Redesigning a nanobody against N-acetylglutamate synthase

The target was N-acetylglutamate synthase from Listeria booriae.

Target sequence: MVNYHGKKFKVVENSDNGEVSENTIFHYFQDDDVISGTYSGGEIENGTLIGVVNPDGSLDFRYNHVSIHKRVRSGMCHSVPEFLPNGKLRMHEEWQWNGLERDSGNSIVEEI

Starting nanobody: EVQLVESGGGLVQPGGSLTLSCAASGSTSDISYEAWYRQAPGKKRELVAGIFRGGSIIYMDSVKGRFTISRDNAKNSVYLQMNSLRAEDTAVYYCAAHMFNEDYLASTYWGQGTLVTVSS

The predicted pose of the binder on its target:
């Protein structure tokens, strides 16, 4: 049902322990039930993601990026779509950093 | 390794109310997102309402203002308060829980479902 191919998203909200911000733009691509994408802007020099589109339109993906300070970090995200009145998508996300602490947080991104 | 048990379904008249419950057991501390889905005969399963561990809540448009999702962490339970029920709300309601897993197929757990019938 939901098709993400070619859509762009901007960050509206993110937890304090996250690294993406309102200046970060995501570009999504989709082939069948595989989601992929890139993101950059703000503290993010270059990021990529890849995962699956679930039957209900939600996403489960892995992400990794390099920051402008040359730190490389990665994690996992579960992203659930909400259709806005204007027909655009708002994605509600819970993400978790990989690594020893496995910190998690929430974000909201909206289709541009 | 998570088990979900729904309860609270039944027959109700249009305009009536029901509360669905979903009790979770097992490795519940890793749950990141919980939701209610429903499936009417001949239709695809659809999200009704969801609640993230961080407290963010989602509702489908047709239930906004009528349904309320909530979580009781002490009981490992999620509730769906359904008010102003309509015939189109008739469906089997499923509880779902998501946790992060390297194996995608092991990331979502489902209950067996509870039937809600709204008819006069």
């Amino acid at each position: 049902m939901v098709n993400y191919h070619g859509k762009k998203f901007k960050v509206v909200e993110n937890s304090d322990n996250g690294e993406v911000s309102e200046n970060t733009i995501f570009h999504y691509f989709q082939d069948d039930d595989v989601i992929s994408g890139t993101y950059s802007g703000g503290e993010i020099e270059n990021g990529t993601l890849i995962g699956v589109v679930n039957p209900d339109g939600s996403l489960d993906f892995r992400y990794n990026h390099v920051s402008i300070h040359k730190r490389v970090r990665s994690g996992m995200c579960h992203s659930v779509p909400e259709f806005l009145p204007n027909g655009k998508l708002r994605m509600h996300e819970e993400w978790q950093w990989n690594g020893l602490e496995r910190d998690s947080g929430n974000s909201i991104v909206e289709e541009i | 390794e998570v088990q979900l048990v729904e309860s609270g379904g039944g027959l109700v008249q249009p305009g009536g109310s029901l509360t669905l419950s979903c009790a979770a057991s097992g490795s519940t501390s890793d749950i990141s997102y919980e939701a209610w889905y429903r499936q009417a005969p001949g239709k695809k399963r659809e999200l009704v309402a969801g609640i993230f561990r961080g407290g963010s809540i989602i509702y489908m448009d047709s239930v906004k203002g009528r349904f309320t999702i909530s979580r009781d962490n002490a009981k490992n339970s999620v509730y769906l308060q359904m008010n102003s029920l309509r015939a189109e709300d008739t469906a089997v309601y499923y509880c779902a829980a998501h946790m992060f897993n390297e194996d995608y197929l092991a990331s979502t757990y489902w209950g067996q479902g509870t039937l809600v019938t709204v008819s006069s």

The structures and the effect of every sequence change were inferred from computer predictions, not measured.

The first variant changed the nanobody from S to Y at position 56, H to R at 98 and Y to N at 104. Computed binding went down. In the parent, S56 in CDR2 hydrogen-bonded to target H92, while in CDR3, H98 bonded to target D60 and H78, and Y104 lay against target V52. The variant could not be placed reliably, so its contacts were unknown.

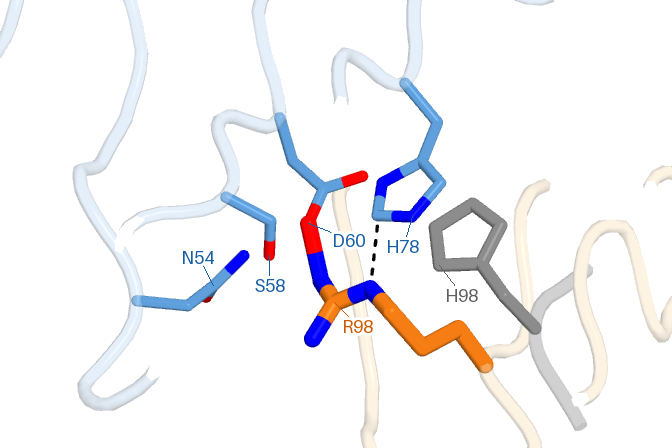
H to R at position 98 near target D60 and H78, with the old side chain gray, the new one orange and target residues blue. Here and below, any dashes link polar atoms that lie close in one sampled model; the text goes by what most predictions agree on, which may be fewer bonds.

Combining G to R at position 54, S to T at 56, I to V at 58 and Y to P at 104 was predicted to impair binding. The parent's I58 had rested on target V80 and H92. Valine shortens that side chain and proline restricts a loop's backbone, but no dependable structure emerged to implicate either.

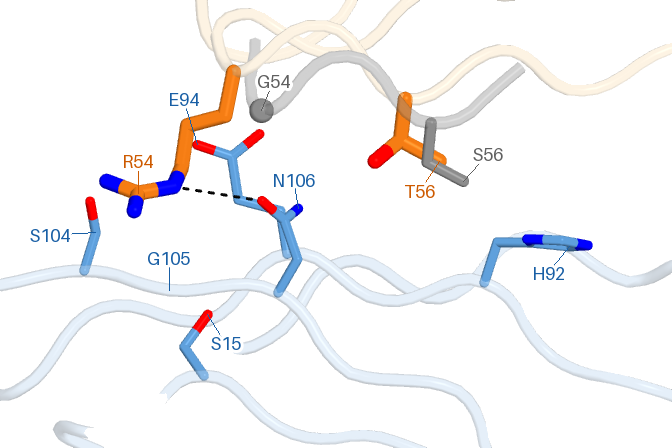
G to R at position 54 and S to T at 56, with target H92, E94 and N106.

With Y to I at position 33, F to Y at 52 and H to L at 98, the modelled interaction became far weaker. The original rings had together covered target H78, V80, H92 and E94. The new arrangement was uncertain, though leucine's side chain cannot reproduce histidine's hydrogen bond to target D60.

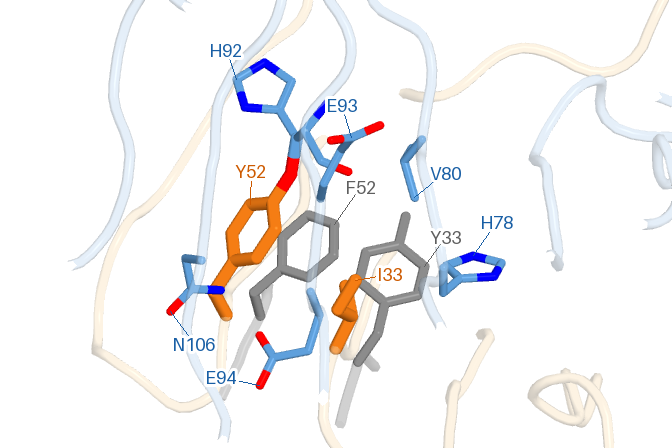
F to Y at position 52 and Y to I at 33, with target H78, V80 and H92.

Substituting S to E at position 56, H to K at 98 and Y to I at 104 left computed binding about level. E56 kept the hydrogen bond to target H92, K98 formed a salt bridge with target D60, and I104 still met target V52. Each replacement apparently did its predecessor's job, and the parent was retained.

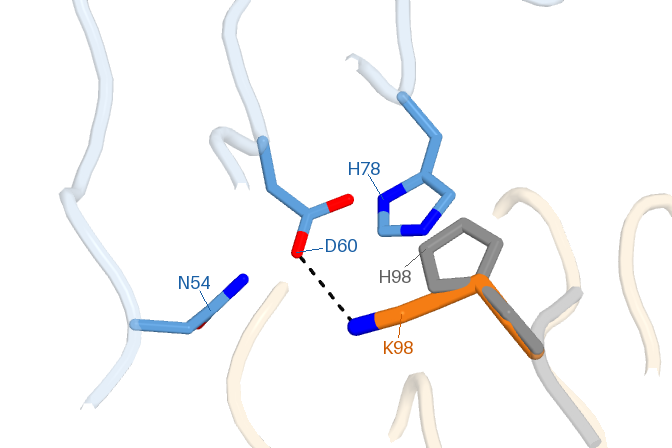
H to K at position 98, with target N54, D60 and H78.

A variant with F to L at position 52, I to V at 57 and F to Y at 100 was expected to reduce affinity sharply. The parent's F100 lay across target M76, C77, H78, E94, W95 and Q96. An added hydroxyl might fit awkwardly there, but without a trustworthy complex the cause stayed open.

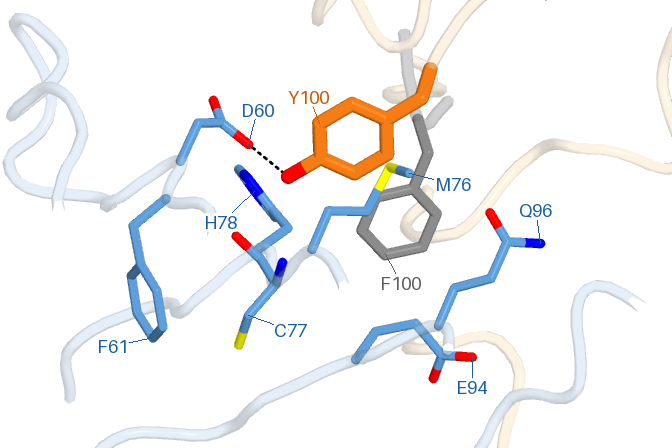
F to Y at position 100, with target M76, C77 and Q96.

Computed binding also fell steeply with F to L at position 100 and Y to K at 104. Both substitutions removed CDR3 rings that had touched the target, and the nanobody found no clear placement. Leucine may be too small for the broad patch around target M76.

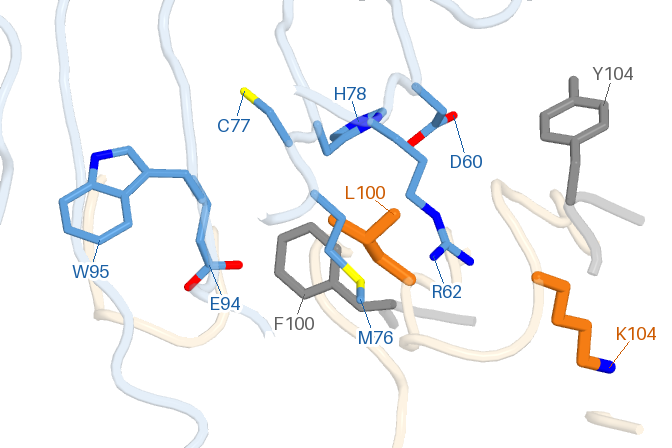
F to L at position 100 and Y to K at 104, with target D60, M76 and W95.

Next came S to M at position 32, G to R at 54, S to I at 56 and Y to T at 104, which weakened the modelled interaction. Isoleucine lacks the hydroxyl through which S56 could bond to target H92, although the new geometry was too uncertain to assign blame.

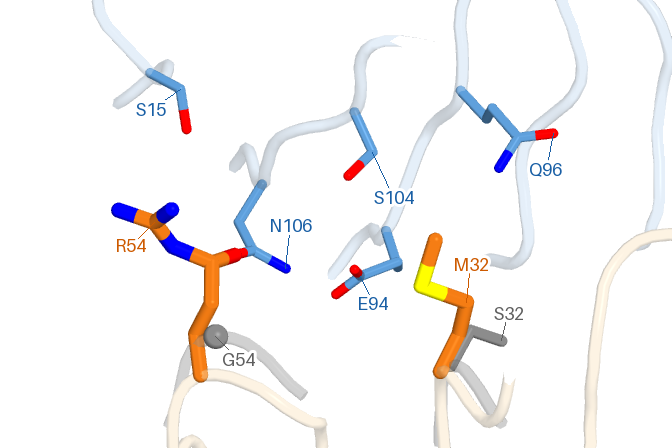
G to R at position 54 and S to M at 32, with target E94, Q96 and N106.

Pairing R to Q at position 53 with H to Y at 98 was predicted to impair binding severely. R53 had made a salt bridge with target E94, and H98 a hydrogen bond with target D60. No reliable complex resulted, but neutral replacements plausibly suited these acidic partners less well.

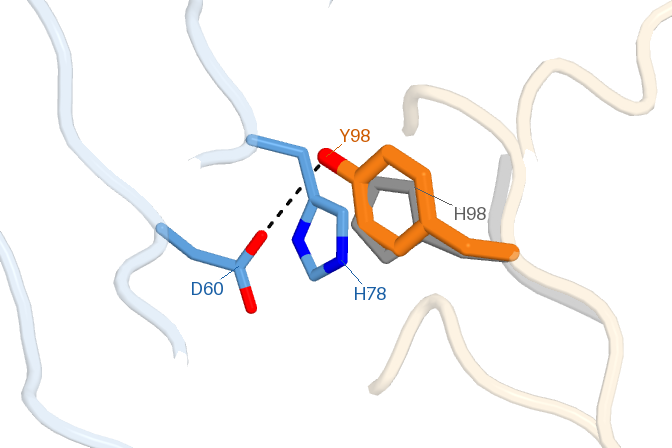
H to Y at position 98, with target D60 and H78.

Changing D to Q at position 30, Y to R at 33 and N to S at 101 lowered computed binding. Of the original residues, only Y33 had substantial contact, against target H78 and V80. A charged arginine may suit that partly hydrophobic surface poorly, though its placement was unresolved.

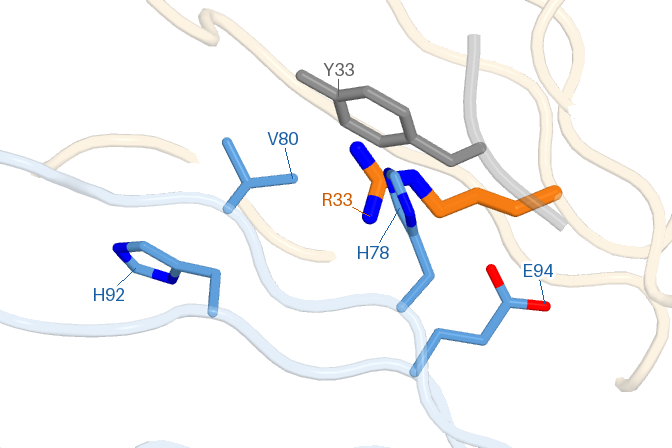
Y to R at position 33, with target H78 and V80.

The modelled interaction grew stronger with S to I at position 32 and S to Q at 56. In CDR1, S32 had touched target E94, whereas I32 leaned on target H78. Q56 preserved the hydrogen bond to target H92 and added packing against target H92 and I108. The larger side chains probably filled space that serine left open. This variant became the parent.

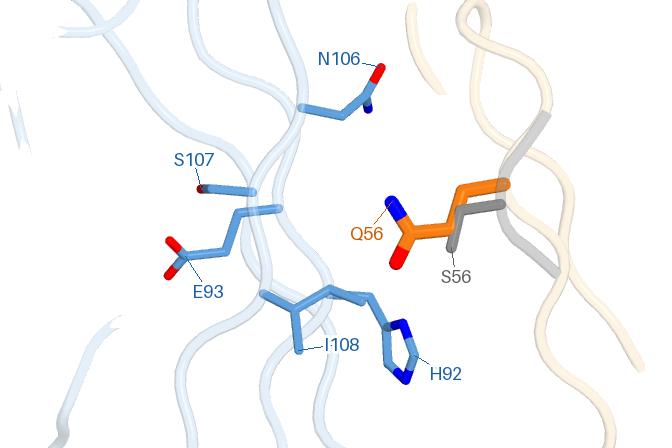
S to Q at position 56, with target H92 and I108.

Together, F to Y at position 100, N to E at 101, E to D at 102 and L to Y at 105 made little difference to predicted affinity. Y100 retained only target M76, D102 lost the bonds to target R62 and R102, and Y105 made no lasting contact. Gains elsewhere, including a backbone hydrogen bond from G54 to target E94, may have compensated. The parent stayed.

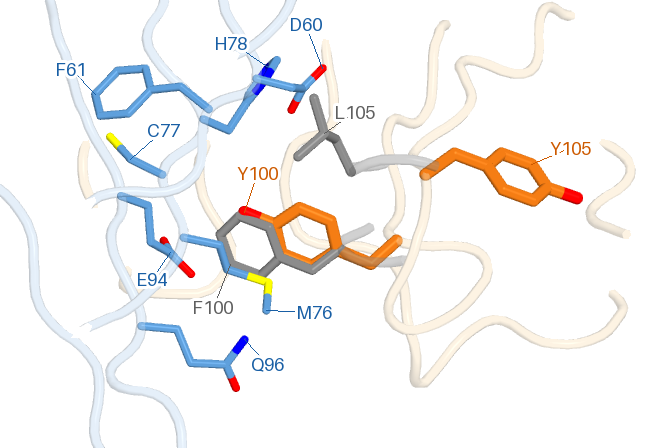
F to Y at position 100 and L to Y at 105, with target D60, F61 and M76.

Computed binding was similarly unmoved by G to R at position 54, Q to S at 56, D to E at 103 and A to T at 106. Where glycine had only grazed the surface, R54 hydrogen-bonded to target E94, S104 and N106. T106 added a bond to target D60, but S56 let go of target H92. Gains and losses seemed to cancel, and the variant was not kept.

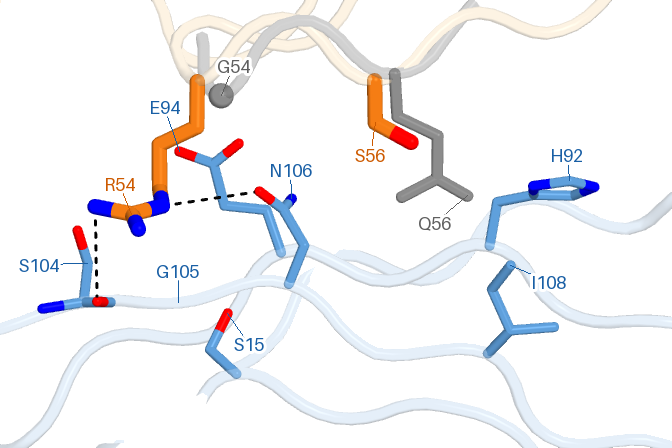
G to R at position 54 and Q to S at 56, with target H92, E94, S104 and N106.

The combination of H to R at position 98, L to V at 105 and A to T at 106 was expected to enhance affinity. R98 replaced histidine's hydrogen bonds with a salt bridge to target D60. T106 offered that aspartate a hydroxyl, which alanine lacks, and also reached target H78. The smaller V105 kept only target D60 and F61. Better pairing around the aspartate was a plausible explanation, and all three substitutions were carried forward.

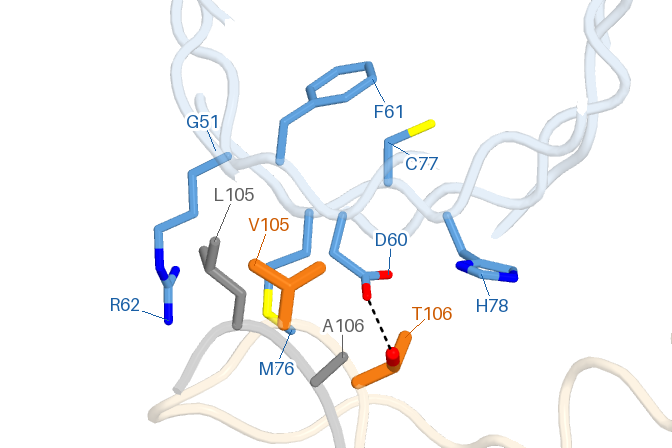
L to V at position 105 and A to T at 106, with target D60, F61 and H78.

From this parent, G to P at position 54, R to T at 98, F to Y at 100 and E to Q at 102 made the modelled interaction much weaker. The variant had no dependable placement. It lacked the charges that had linked R98 to target D60 and E102 to target R62 and R102, which may have contributed.

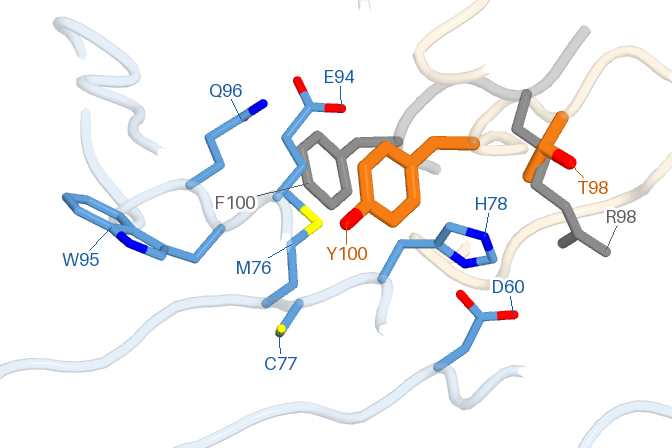
F to Y at position 100 and R to T at 98, with target D60, M76 and H78.

Predicted affinity held roughly steady with I to L at position 32, F to L at 52, G to A at 54 and E to D at 102. L52 gave up target H78 and V80, while L32 picked up target H78 and the A54 backbone bonded to target E94. The shorter D102 kept its salt bridge to target R102 but not to target R62. The parent was retained, though position 52 evidently could do without a ring.

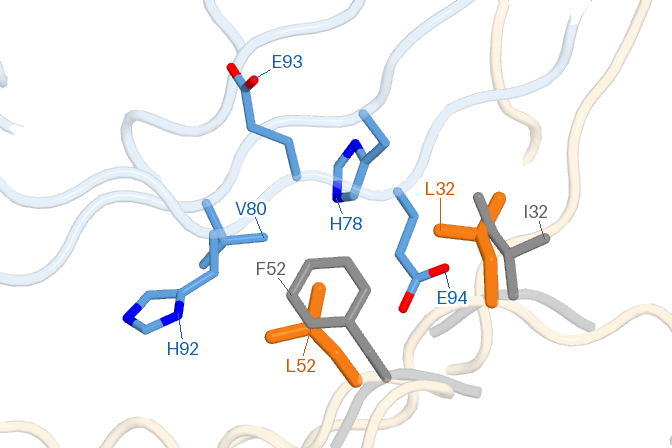
F to L at position 52 and I to L at 32, with target H78, V80 and E94.

Substituting F to S at position 52, R to Y at 98 and E to W at 102 sent computed binding far down. S52 touched only target E94. Y98 still met target H78 and W102 reached target M76 and N98, but the salt bridges to target D60, R62 and R102 were gone. Aromatic bulk seemed a poor exchange for matched charges.

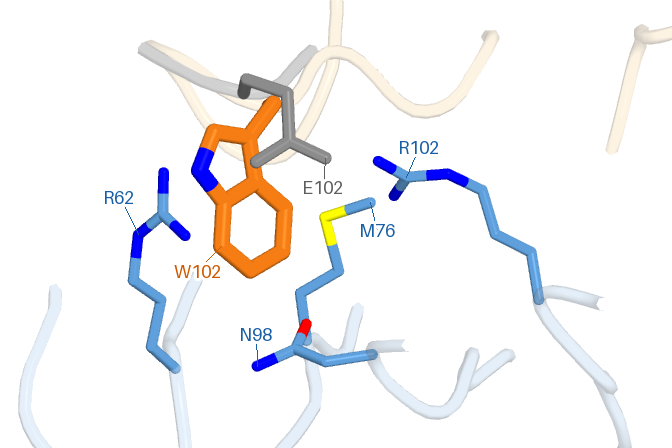
E to W at position 102, with target R62, M76, N98 and R102.

A variant carrying Y to V at position 33, R to T at 98 and T to Y at 106 was predicted to impair binding greatly. All three parent residues had touched target H78, and R98 and T106 had also bonded to target D60. Disturbing that cluster probably hurt, although the new contacts could not be established.

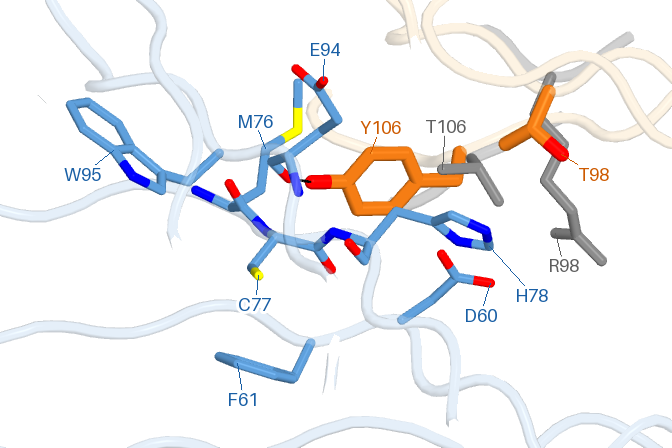
T to Y at position 106 and R to T at 98, with target D60 and H78.

Two reversions, I to S at position 32 and V to L at 105, weakened the modelled interaction considerably. S32 only brushed target E94, where isoleucine had packed. L105 regained target R62, but neighbouring T106 lost its hydrogen bond to target D60 and its contact with target H78. Leucine may have displaced the threonine, though neither reversion was tested alone.

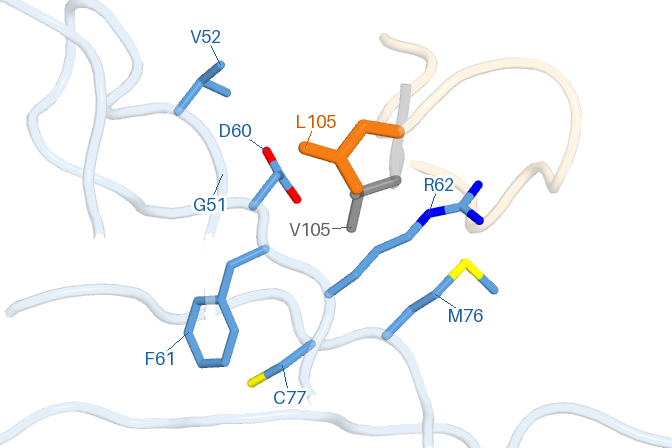
V to L at position 105, with target D60, F61 and R62.

With Y to F at position 33, F to T at 52, I to V at 58 and M to V at 99, computed binding went up. F33 held target H78 and V80 without a hydroxyl. T52 kept only target E94, V58 kept only target V80, and position 99 still made no lasting contact. Meanwhile I32 gained target H78, Q56 packed against target H92, and the G54 backbone bonded to target E94. Smaller side chains may have let their neighbours settle closer. All four substitutions were kept.

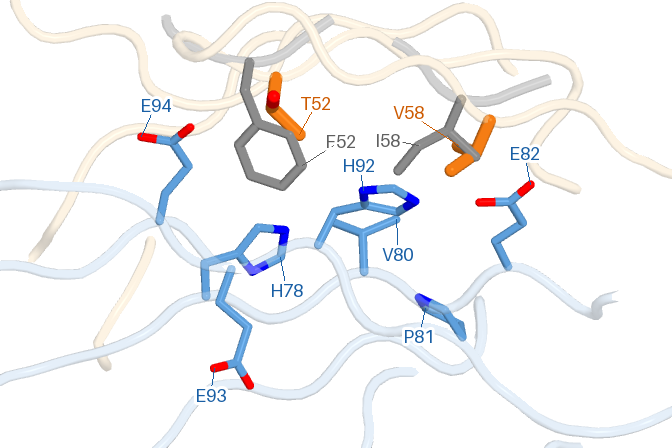
F to T at position 52 and I to V at 58, with target V80, H92 and E94.

That variant was the best overall, with a confidently modelled interface and far stronger predicted binding than the starting nanobody.

Final sequence: EVQLVESGGGLVQPGGSLTLSCAASGSTSDIIFEAWYRQAPGKKRELVAGITRGGQIVYMDSVKGRFTISRDNAKNSVYLQMNSLRAEDTAVYYCAARVFNEDYVTSTYWGQGTLVTVSS

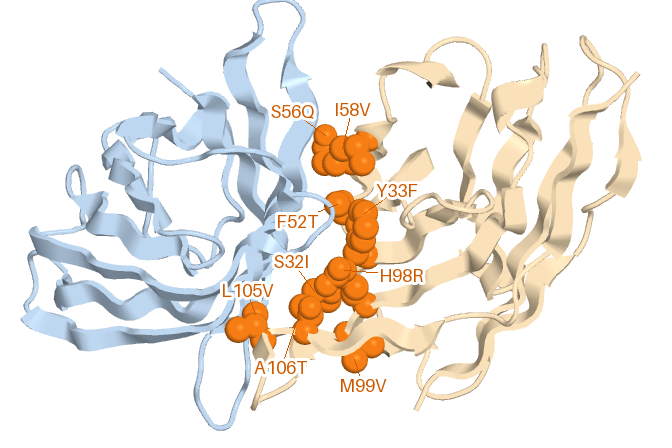
The final complex, with the target pale blue, the nanobody pale orange and side chains that differ from the start as orange spheres.

For this target, the predictions favor a binder that matches its charges: R98 against target D56 and D60, R53 against target E94, and an acidic residue at 102 against target R62 and R102. They also favor hydrogen bonds from T106 to target D60, Q56 to target H92, framework Y37 to target D56 and the backbone at 54 to target E94.

The preferred packing comes from a hydrophobic residue at 32 and an aromatic one at 33 around target H78, with phenylalanine at 100 over target M76, C77 and W95. Compact side chains suit positions 52, 58 and 105 in this setting. The clearest thing to avoid is leucine, threonine or tyrosine at 98, since each always came with a large predicted loss. Variants that removed the ring at 33 or replaced F100 never improved either. Because substitutions always came in groups, these preferences are best supported as combinations.